A nanobody against a mycobacterial cellulose-binding domain

The target, a cellulose-binding domain-containing protein from the Mycobacterium ulcerans group, presents a site made mostly of strands, where exposed tryptophans and aliphatic side chains lie among polar ones. A binder must cover the greasy patches without leaving buried polar groups short of partners. All structures and binding effects here are computed, and none has been measured.

Target sequence: MLNGESCTSAPDLAPASAPPPPSADDAAATLAVISQWNTGFVANYEIANTGSTALDGWKLEFDLPADESVTRAWSSKLSKTGTHYVLTPESYNTTIAPGSSGTVGFQAAQTSTYSAPANCQLNGKTCGDGPAPTASVRH

Starting nanobody: EVQLVESGGGLVQAGGSLRLFCAASGFTVSNYYMAWLRQAPGKRREWVALIIDLGLTFYADSVKDRFTISRDNAKNTVSLQMNSLKPEDTAIYFCARYIGGGRLLWGQGTQVTVSS

Here is the predicted structure of the unmutated complex.
């Protein structure tokens, strides 16, 4: 697994579009399952600013399988469409300084065996490499 | 130096109550997710209760409504009040601090034995 892996689609030319502020290239979001029981779990996303400038504003998105659902989130505002979830900042954590991280958390219900969130995006880009060891929830 | 020291374990009859304490040093408990885990003989360590930095609490289904996690910021301690104890609650209980990436630091534990 590669940190900042440039699994770039095309090595030639970037598509011409306005660069989104802030860039997900300078940031990563990493899932950690904190606690798990038969009917639910608590997990965190750590949003790390690995760039040299402040990350001003972030939007974290992910999908859950149909047998899981977020029931509560904290340190973020939650919205949901079907099985798709969006977390956005509160007023106090909109900005993450260079080299720093912010933590957001959620509680989810599950009716079957745990399955990790999928299709994670941070500011429209994949959340990064090296899946957190969600299977290491030995707690 | 970061340390977690559990205390308050012992022998108690089924239906009884016990309160565990976790004294923390080297950090402030209210700045971290803190948890209790337990390990019964021959079993894997399992999560019991969680208190997050915002003060929200969460419990495993097997202990819900019987156990209460709390913290005392003035004493820098985390506690686990255990009511209506069952023989299945017999285990070594560990206080733990979340250190990122789903990893935990924990102490040496305190034995709880529930007899019928």
């Amino acid at each position: 697994m590669l940190n900042g892996e440039s699994c770039t689609s095309a090595p030639d030319l970037a598509p011409a579009s306005a660069p989104p502020p802030p860039s997900a290239d300078d940031a990563a979001a990493t899932l950690a399952v904190i606690s798990q029981w038969n009917t639910g779990f608590v997990a965190n996303y750590e949003i790390a600013n690995t760039g040299s400038t402040a990350l001003d504003g972030w939007k974290l998105e992910f999908d859950l399988p149909a047998d899981e659902s977020v029931t509560r989130a904290w340190s973020s505002k939650l919205s949901k469409t079907g099985t798709h979830y969006v977390l956005t900042p509160e007023s106090y954590n909109t900005t993450i300084a260079p080299g720093s991280s912010g933590t957001v958390g959620f509680q989810a219900a599950q009716t079957s065996t745990y399955s990790a969130p999928a299709n994670c995006q941070l500011n429209g880009k994949t959340c990064g490499d090296g899946p957190a060891p969600t299977a290491s929830v030995r707690h | 130096e970061v340390q977690l020291v559990e205390s308050g374990g012992g022998l108690v009859q089924a239906g009884g109550s016990l309160r565990l304490f976790c004294a923390a040093s080297g950090f402030t408990v209210s700045n971290y997710y803190m948890a209790w885990l337990r390990q019964a003989p021959g079993k894997r360590r399992e999560w019991v209760a969680l208190i997050i930095d915002l003060g929200l609490t969460f419990y495993a289904d097997s202990v819900k409504d019987r156990f209460t996690i709390s913290r005392d910021n003035a004493k820098n301690t985390v506690s686990l009040q255990m009511n209506s104890l069952k023989p299945e609650d017999t285990a070594i209980y560990f206080c733990a601090r979340y250190i990122g990436g789903g990893r935990l630091l924990w102490g040496q534990g305190t034995q709880v034995t529930v007899s019928s």

Numbering runs sequentially along each chain and follows no antibody scheme. Every substitution is in the binder, and each mutant is made from and compared with the running best, initially the starting nanobody.

Tyr33Met, Leu54Arg and Phe58Leu together are predicted to be severely damaging. In the starting binder, CDR1's Tyr33 lies against target Ile34 and Asn44 and hydrogen-bonds to Asn44 and Trp74. In CDR2, Leu54 touches target Trp74, while Phe58 spans Val42, Trp74 and Gln107. The mutant has no reliable pose, and the loss cannot be assigned to one substitution.

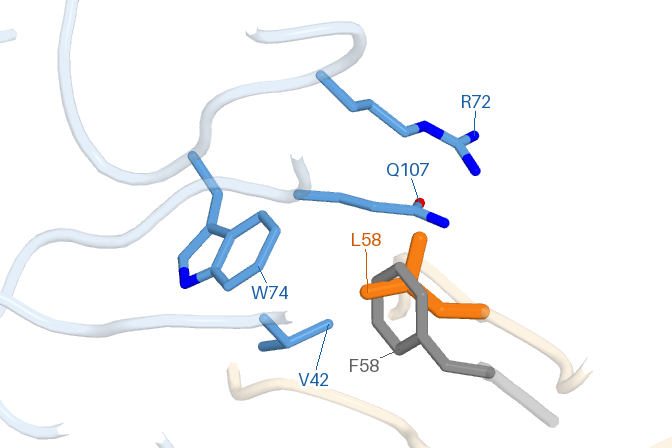
Phe58Leu near target Val42, Trp74 and Gln107, with the old side chain gray, the new one orange and target residues blue. In every panel, a dashed line is a polar contact in that particular model; the discussion ignores those that don't recur across predictions.

Computed binding goes down with Tyr33Phe, Leu56Ile and Gly101His. Lacking the hydroxyl, Phe33 trades tyrosine's contacts for target Thr103, and Ile56 lets go of target Arg72 and Trp74. The binder moves, gaining a backbone hydrogen bond from His101 in CDR3 to target Glu46 and new framework contacts, but its Trp47 loses target Ser35 and its Leu50 loses Ile34.

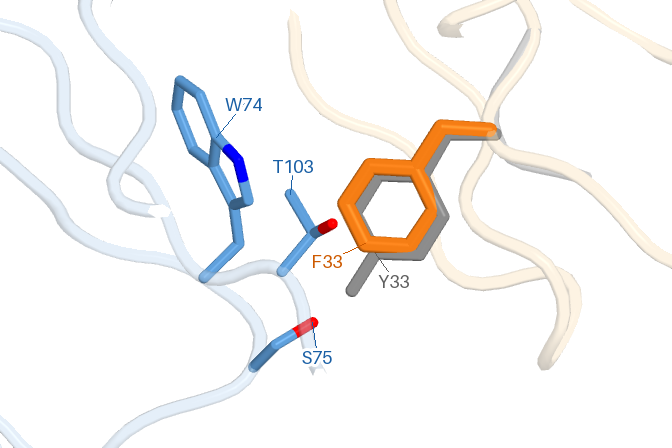
Tyr33Phe near target Trp74, Ser75 and Thr103, with the old binder laid onto the new pose.

The pair Asn31Asp and Leu54Gly is predicted to be damaging. Binder position 31 makes no lasting contact in either form, whereas glycine at 54 gives up leucine's contact with target Trp74, and the pose changes. Uncovering that ring is the likelier cause.

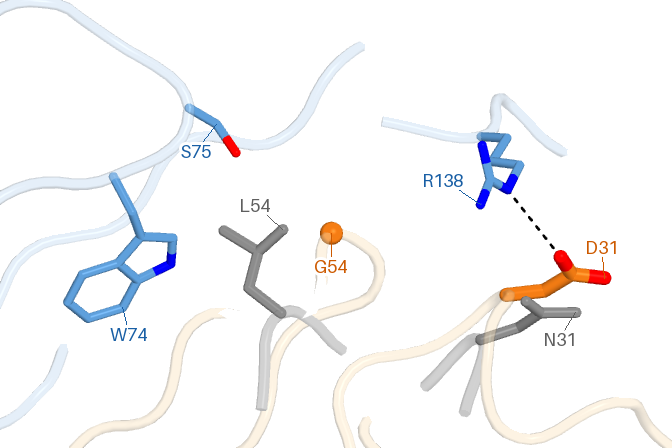
Leu54Gly and Asn31Asp, with target Trp74, Ser75 and Arg138.

With Leu56Asp, Tyr98Ala and Leu104Met, computed binding falls steeply, and no dependable pose remains. A charge replaces the leucine against target Arg72 and Trp74, and CDR3 loses the ring that covers target Ile34. Either could be costly, while Leu104 has no stable contact to lose.

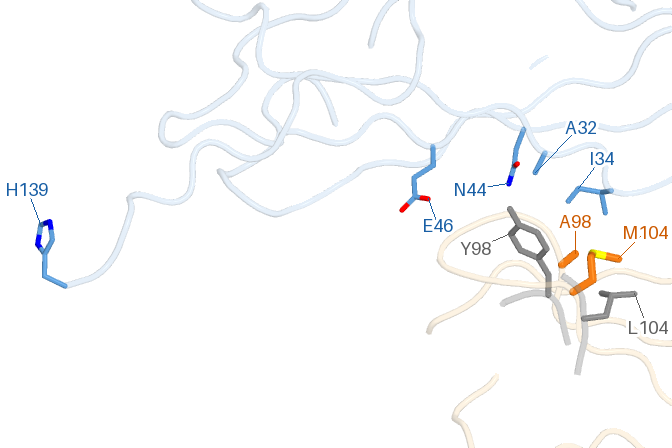
Tyr98Ala and Leu104Met, with target Ala32, Ile34, Asn44 and Glu46.

Ile52Phe, Gly101Leu and Leu104Val are predicted to be very damaging as a set. The binder's Ile52 rests on target Trp74, and its Gly101 grazes Ala32 and Glu46. Larger side chains might crowd either spot, but the mutant's placement is too uncertain to tell.

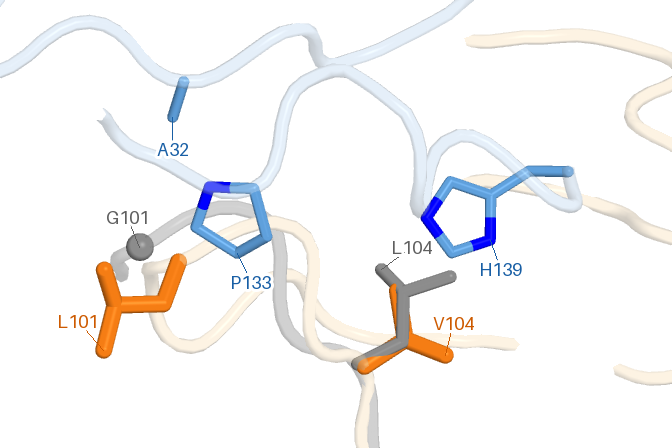
Gly101Leu and Leu104Val laid onto the earlier pose, near target Ala32, Pro133 and His139.

Combining Leu56Phe, Tyr98Ser and Leu104Glu lowers computed binding. Phe56 keeps leucine's contacts with target Arg72 and Trp74, but Ser98 only brushes target Ile34, and Glu104 finds no partner. As the binder shifts, its Asp61 also slips off target Trp37 to lie against Thr39. Lost cover over Ile34 is a plausible cause.

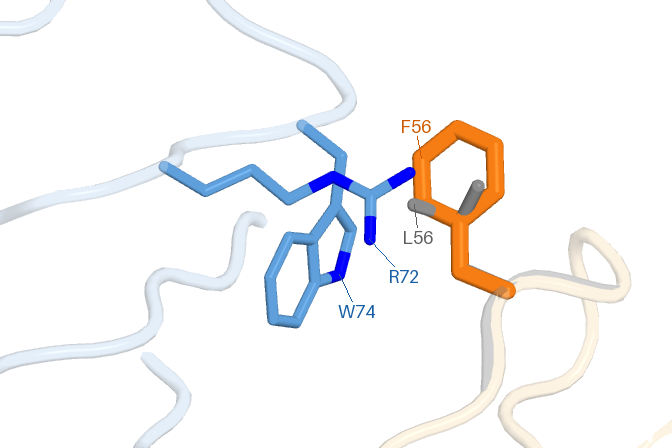
Leu56Phe beside target Arg72 and Trp74, with the old binder laid onto the new pose.

For Tyr33Phe with Leu104Trp, the prediction is severe damage. No trustworthy pose emerges. Phenylalanine cannot make tyrosine's hydrogen bonds to target Asn44 and Trp74, which may explain the result, though the added bulk at binder position 104 is not tested separately.

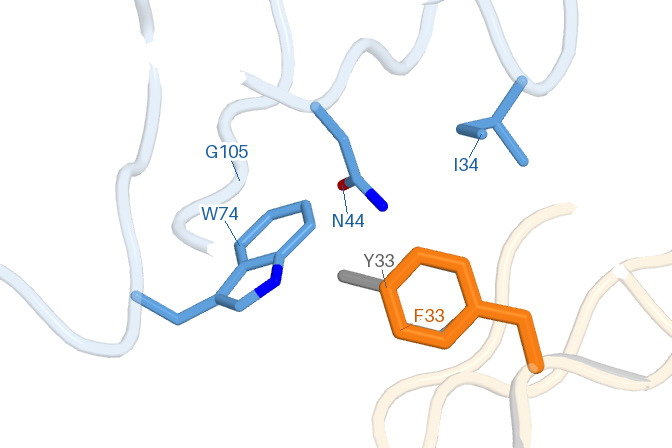
Tyr33Phe laid onto the earlier pose, near target Ile34, Asn44 and Trp74.

Tyr33Arg alone sends computed binding sharply down. The mutant has no convincing pose, and here the loss belongs to one position. Arginine can donate hydrogen bonds, but it probably cannot replace a rigid ring that covers target Ile34 while holding a hydroxyl between Asn44 and Trp74.

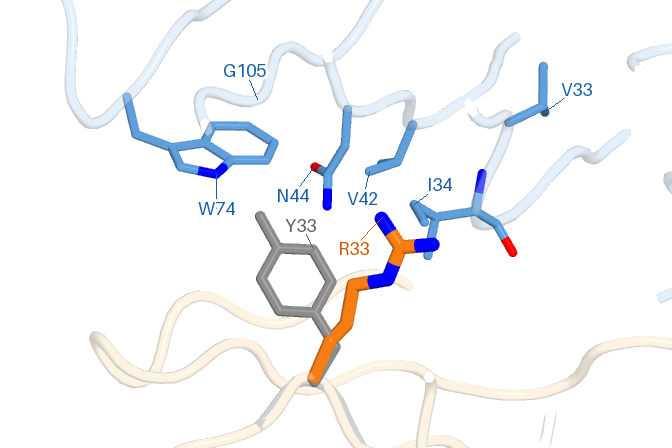
Tyr33Arg laid onto the earlier pose, near target Ile34, Asn44 and Trp74.

Tyr59Arg is predicted to be tolerated, with little change. This CDR2 tyrosine only skims target Trp37, and arginine makes no lasting contact, so the position appears peripheral. The running best stays as it is.

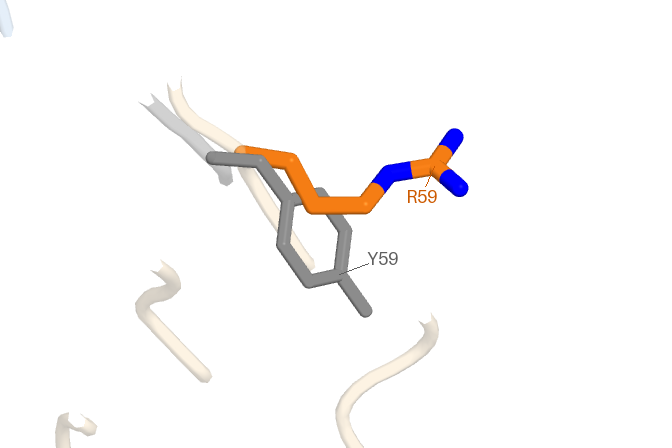
Tyr59Arg, with no target residue close enough to be drawn.

A large drop in computed binding follows Tyr33Met with Leu50Ile. Methionine offers neither ring nor hydroxyl, and isoleucine moves the branch point of a CDR2 side chain that sits on target Ile34 and Val42. Without a reliable pose, their effects cannot be separated.

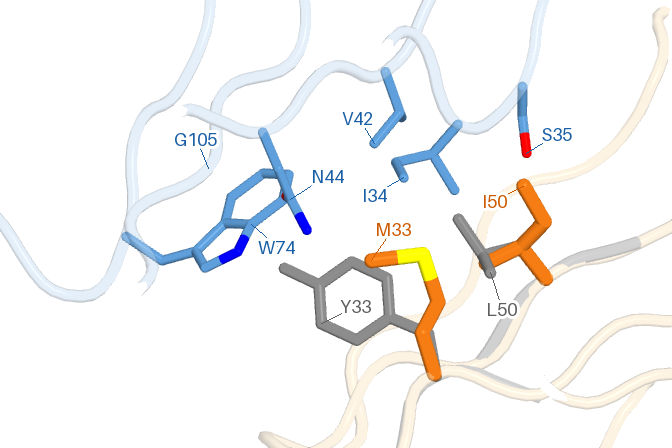
Tyr33Met and Leu50Ile laid onto the earlier pose, near target Ile34, Val42 and Asn44.

Tyr59Gly, Tyr98Phe and Leu104Ile are predicted to be damaging together. Phe98 still covers target Ile34, and neither Gly59 nor Ile104 holds the target. The binder shifts, making new contacts with target Val42 and Tyr92 but losing Leu50's contact with target Ile34 and the hydrogen bonds from Tyr33 to target Asn44 and Trp47 to target Ser35. The local contacts do not explain this movement.

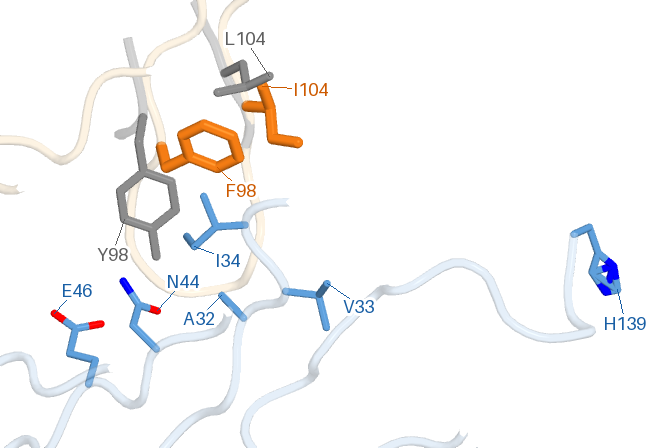
Tyr98Phe and Leu104Ile, with target Ala32, Ile34, Asn44 and Glu46.

On its own, Leu50Ser is predicted to be highly damaging. A small polar group replaces the hydrocarbon against target Ile34 and Val42, and the model no longer places the binder reliably. This patch seems to need a nonpolar side chain that fills it.

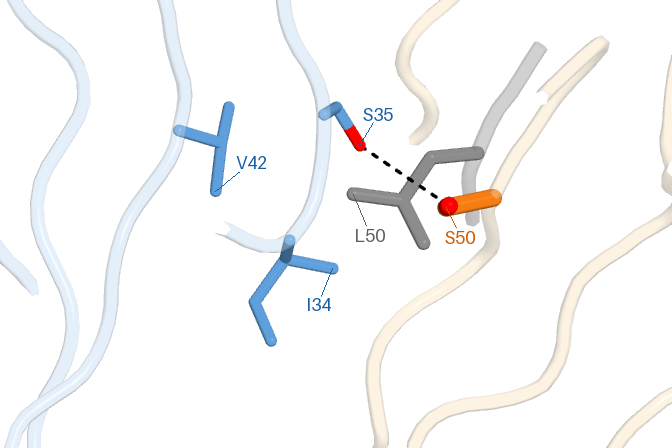
Leu50Ser near target Ile34, Ser35 and Val42.

Computed binding goes far down with Leu50Phe and Leu56Pro. Again the pose is unresolved. Phenylalanine may be too large for the space beside target Ile34 and Val42, while proline may distort CDR2 near target Arg72 and Trp74.

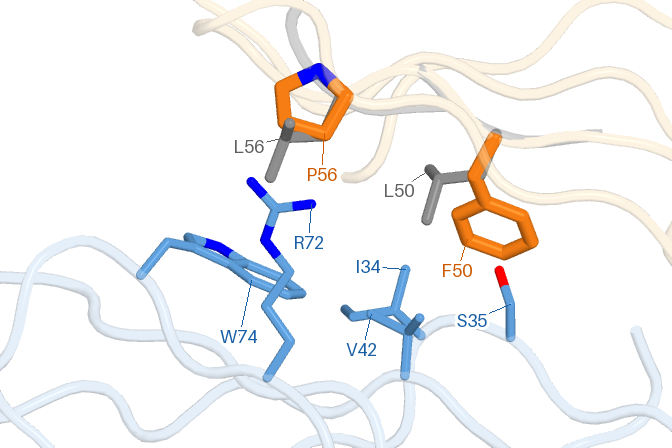
Leu50Phe and Leu56Pro laid onto the earlier pose, with target Ile34, Val42, Arg72 and Trp74.

Leu56Trp is predicted to be advantageous. Tryptophan meets the same target residues as leucine, Arg72 and Trp74, but its broad aromatic face probably suits the flat guanidinium and indole groups better. This mutant becomes the running best.

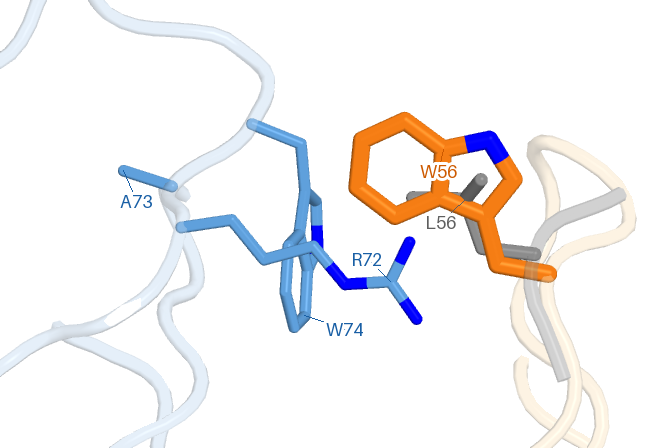
Leu56Trp beside target Arg72, Ala73 and Trp74.

Ile52Asn with Gly100Ala brings computed binding down heavily. Asn52 still touches target Trp74, and Ala100, like glycine, just grazes target Glu46, although the pose moves. The contacts explain little, but a polar amide may be a poorer partner for the indole than isoleucine.

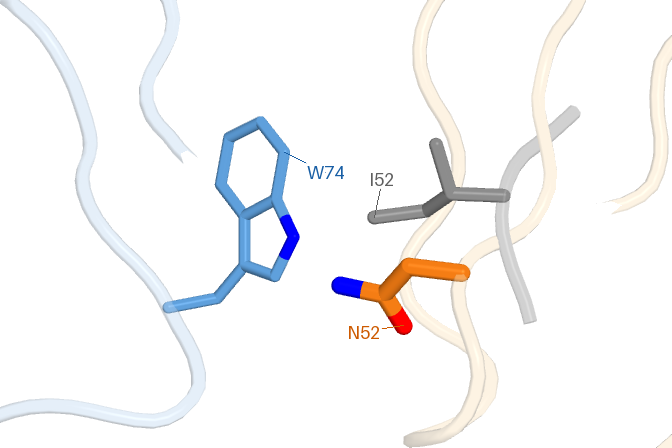
Ile52Asn beside target Trp74.

Computed binding goes up with Asn31Asp, Gly102Arg and Leu104Trp. In CDR3, where glycine only brushed the surface, Arg102 hydrogen-bonds to the backbone of target Leu31 and rests on Ala32. Trp104 reaches target Ile34, which leucine did not. In the adjusted pose, the binder's Tyr98 and Gly101 backbone also hydrogen-bond to target Glu46, while Asp31 stays out of contact. The gain probably comes from CDR3, though no substitution is isolated, and all three enter the running best. Trp104 also appeared alongside Tyr33Phe, which strengthens the suspicion that the missing hydroxyl drove that loss.

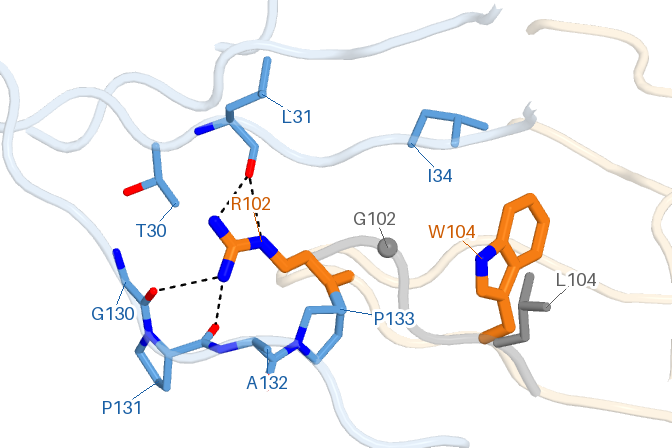
Gly102Arg and Leu104Trp, with target Thr30, Leu31, Ala32 and Ile34.

The single substitution Phe58His is predicted to be severely damaging. In the running best, Phe58 lies against target Trp37, Val42 and Gln107, and histidine leaves no credible pose. A smaller, more polar ring apparently cannot serve this largely nonpolar patch.

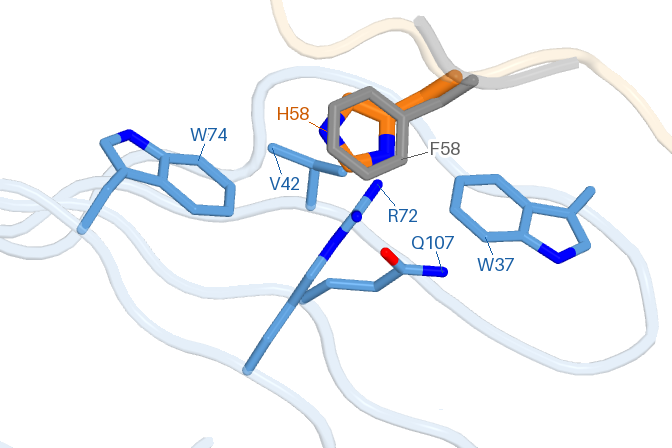
Phe58His near target Trp37, Val42 and Gln107.

Asp53His with Trp56Phe is predicted to be advantageous. Phe56 retains the contacts with target Arg72 and Trp74, and in a shifted pose His53 lightly touches target Trp74 and Ser75, where aspartate had no lasting contact. Either may supply the gain, and both are carried forward. Phe56 was also in the mutant with Tyr98Ser, so that loss more likely came from its companions.

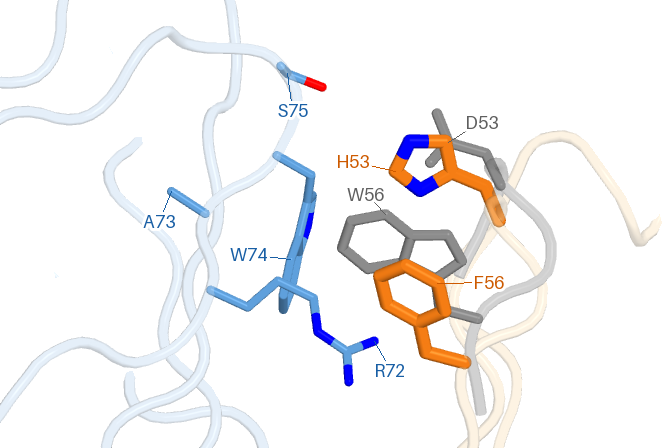
Trp56Phe and Asp53His, with target Arg72, Trp74 and Ser75.

This mutant is the best overall, with a confidently modelled interface and computed binding far above that of the start. It carries Asn31Asp, Asp53His, Leu56Phe, Gly102Arg and Leu104Trp.

Final nanobody: EVQLVESGGGLVQAGGSLRLFCAASGFTVSDYYMAWLRQAPGKRREWVALIIHLGFTFYADSVKDRFTISRDNAKNTVSLQMNSLKPEDTAIYFCARYIGGRRWLWGQGTQVTVSS

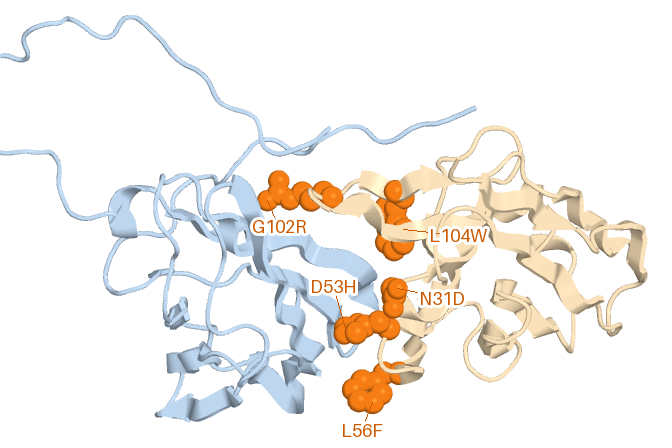
The whole final complex, with the target pale blue, the binder pale orange and side chains that differ from the start as orange spheres.

The predictions favor a binder that keeps Tyr33, with its ring on target Ile34 and its hydroxyl bonded to Asn44 and Trp74. They also favor Leu50 against target Ile34 and Val42, and Phe58 against target Trp37, Val42 and Gln107. Around target Trp74 they favor aliphatic side chains at binder positions 52 and 54 and an aromatic ring at 56, which also meets target Arg72. In CDR3, Tyr98 and Trp104 cover target Ile34 while Arg102 reaches the target's Leu31 backbone, although this evidence comes from combined substitutions. The binder's Trp47 and Asp61 hold the target stretch from Ser35 to Asn38, and its Trp106 touches target Arg138, but none of these was varied.

The changes to avoid, by these predictions, are replacing Tyr33, even with phenylalanine, and putting smaller, more polar side chains at binder positions 50 or 58. Less certainly, they argue against shrinking the side chains at 54 or 98, or making 52 polar. Binder position 59 accepts arginine but offers no computed gain.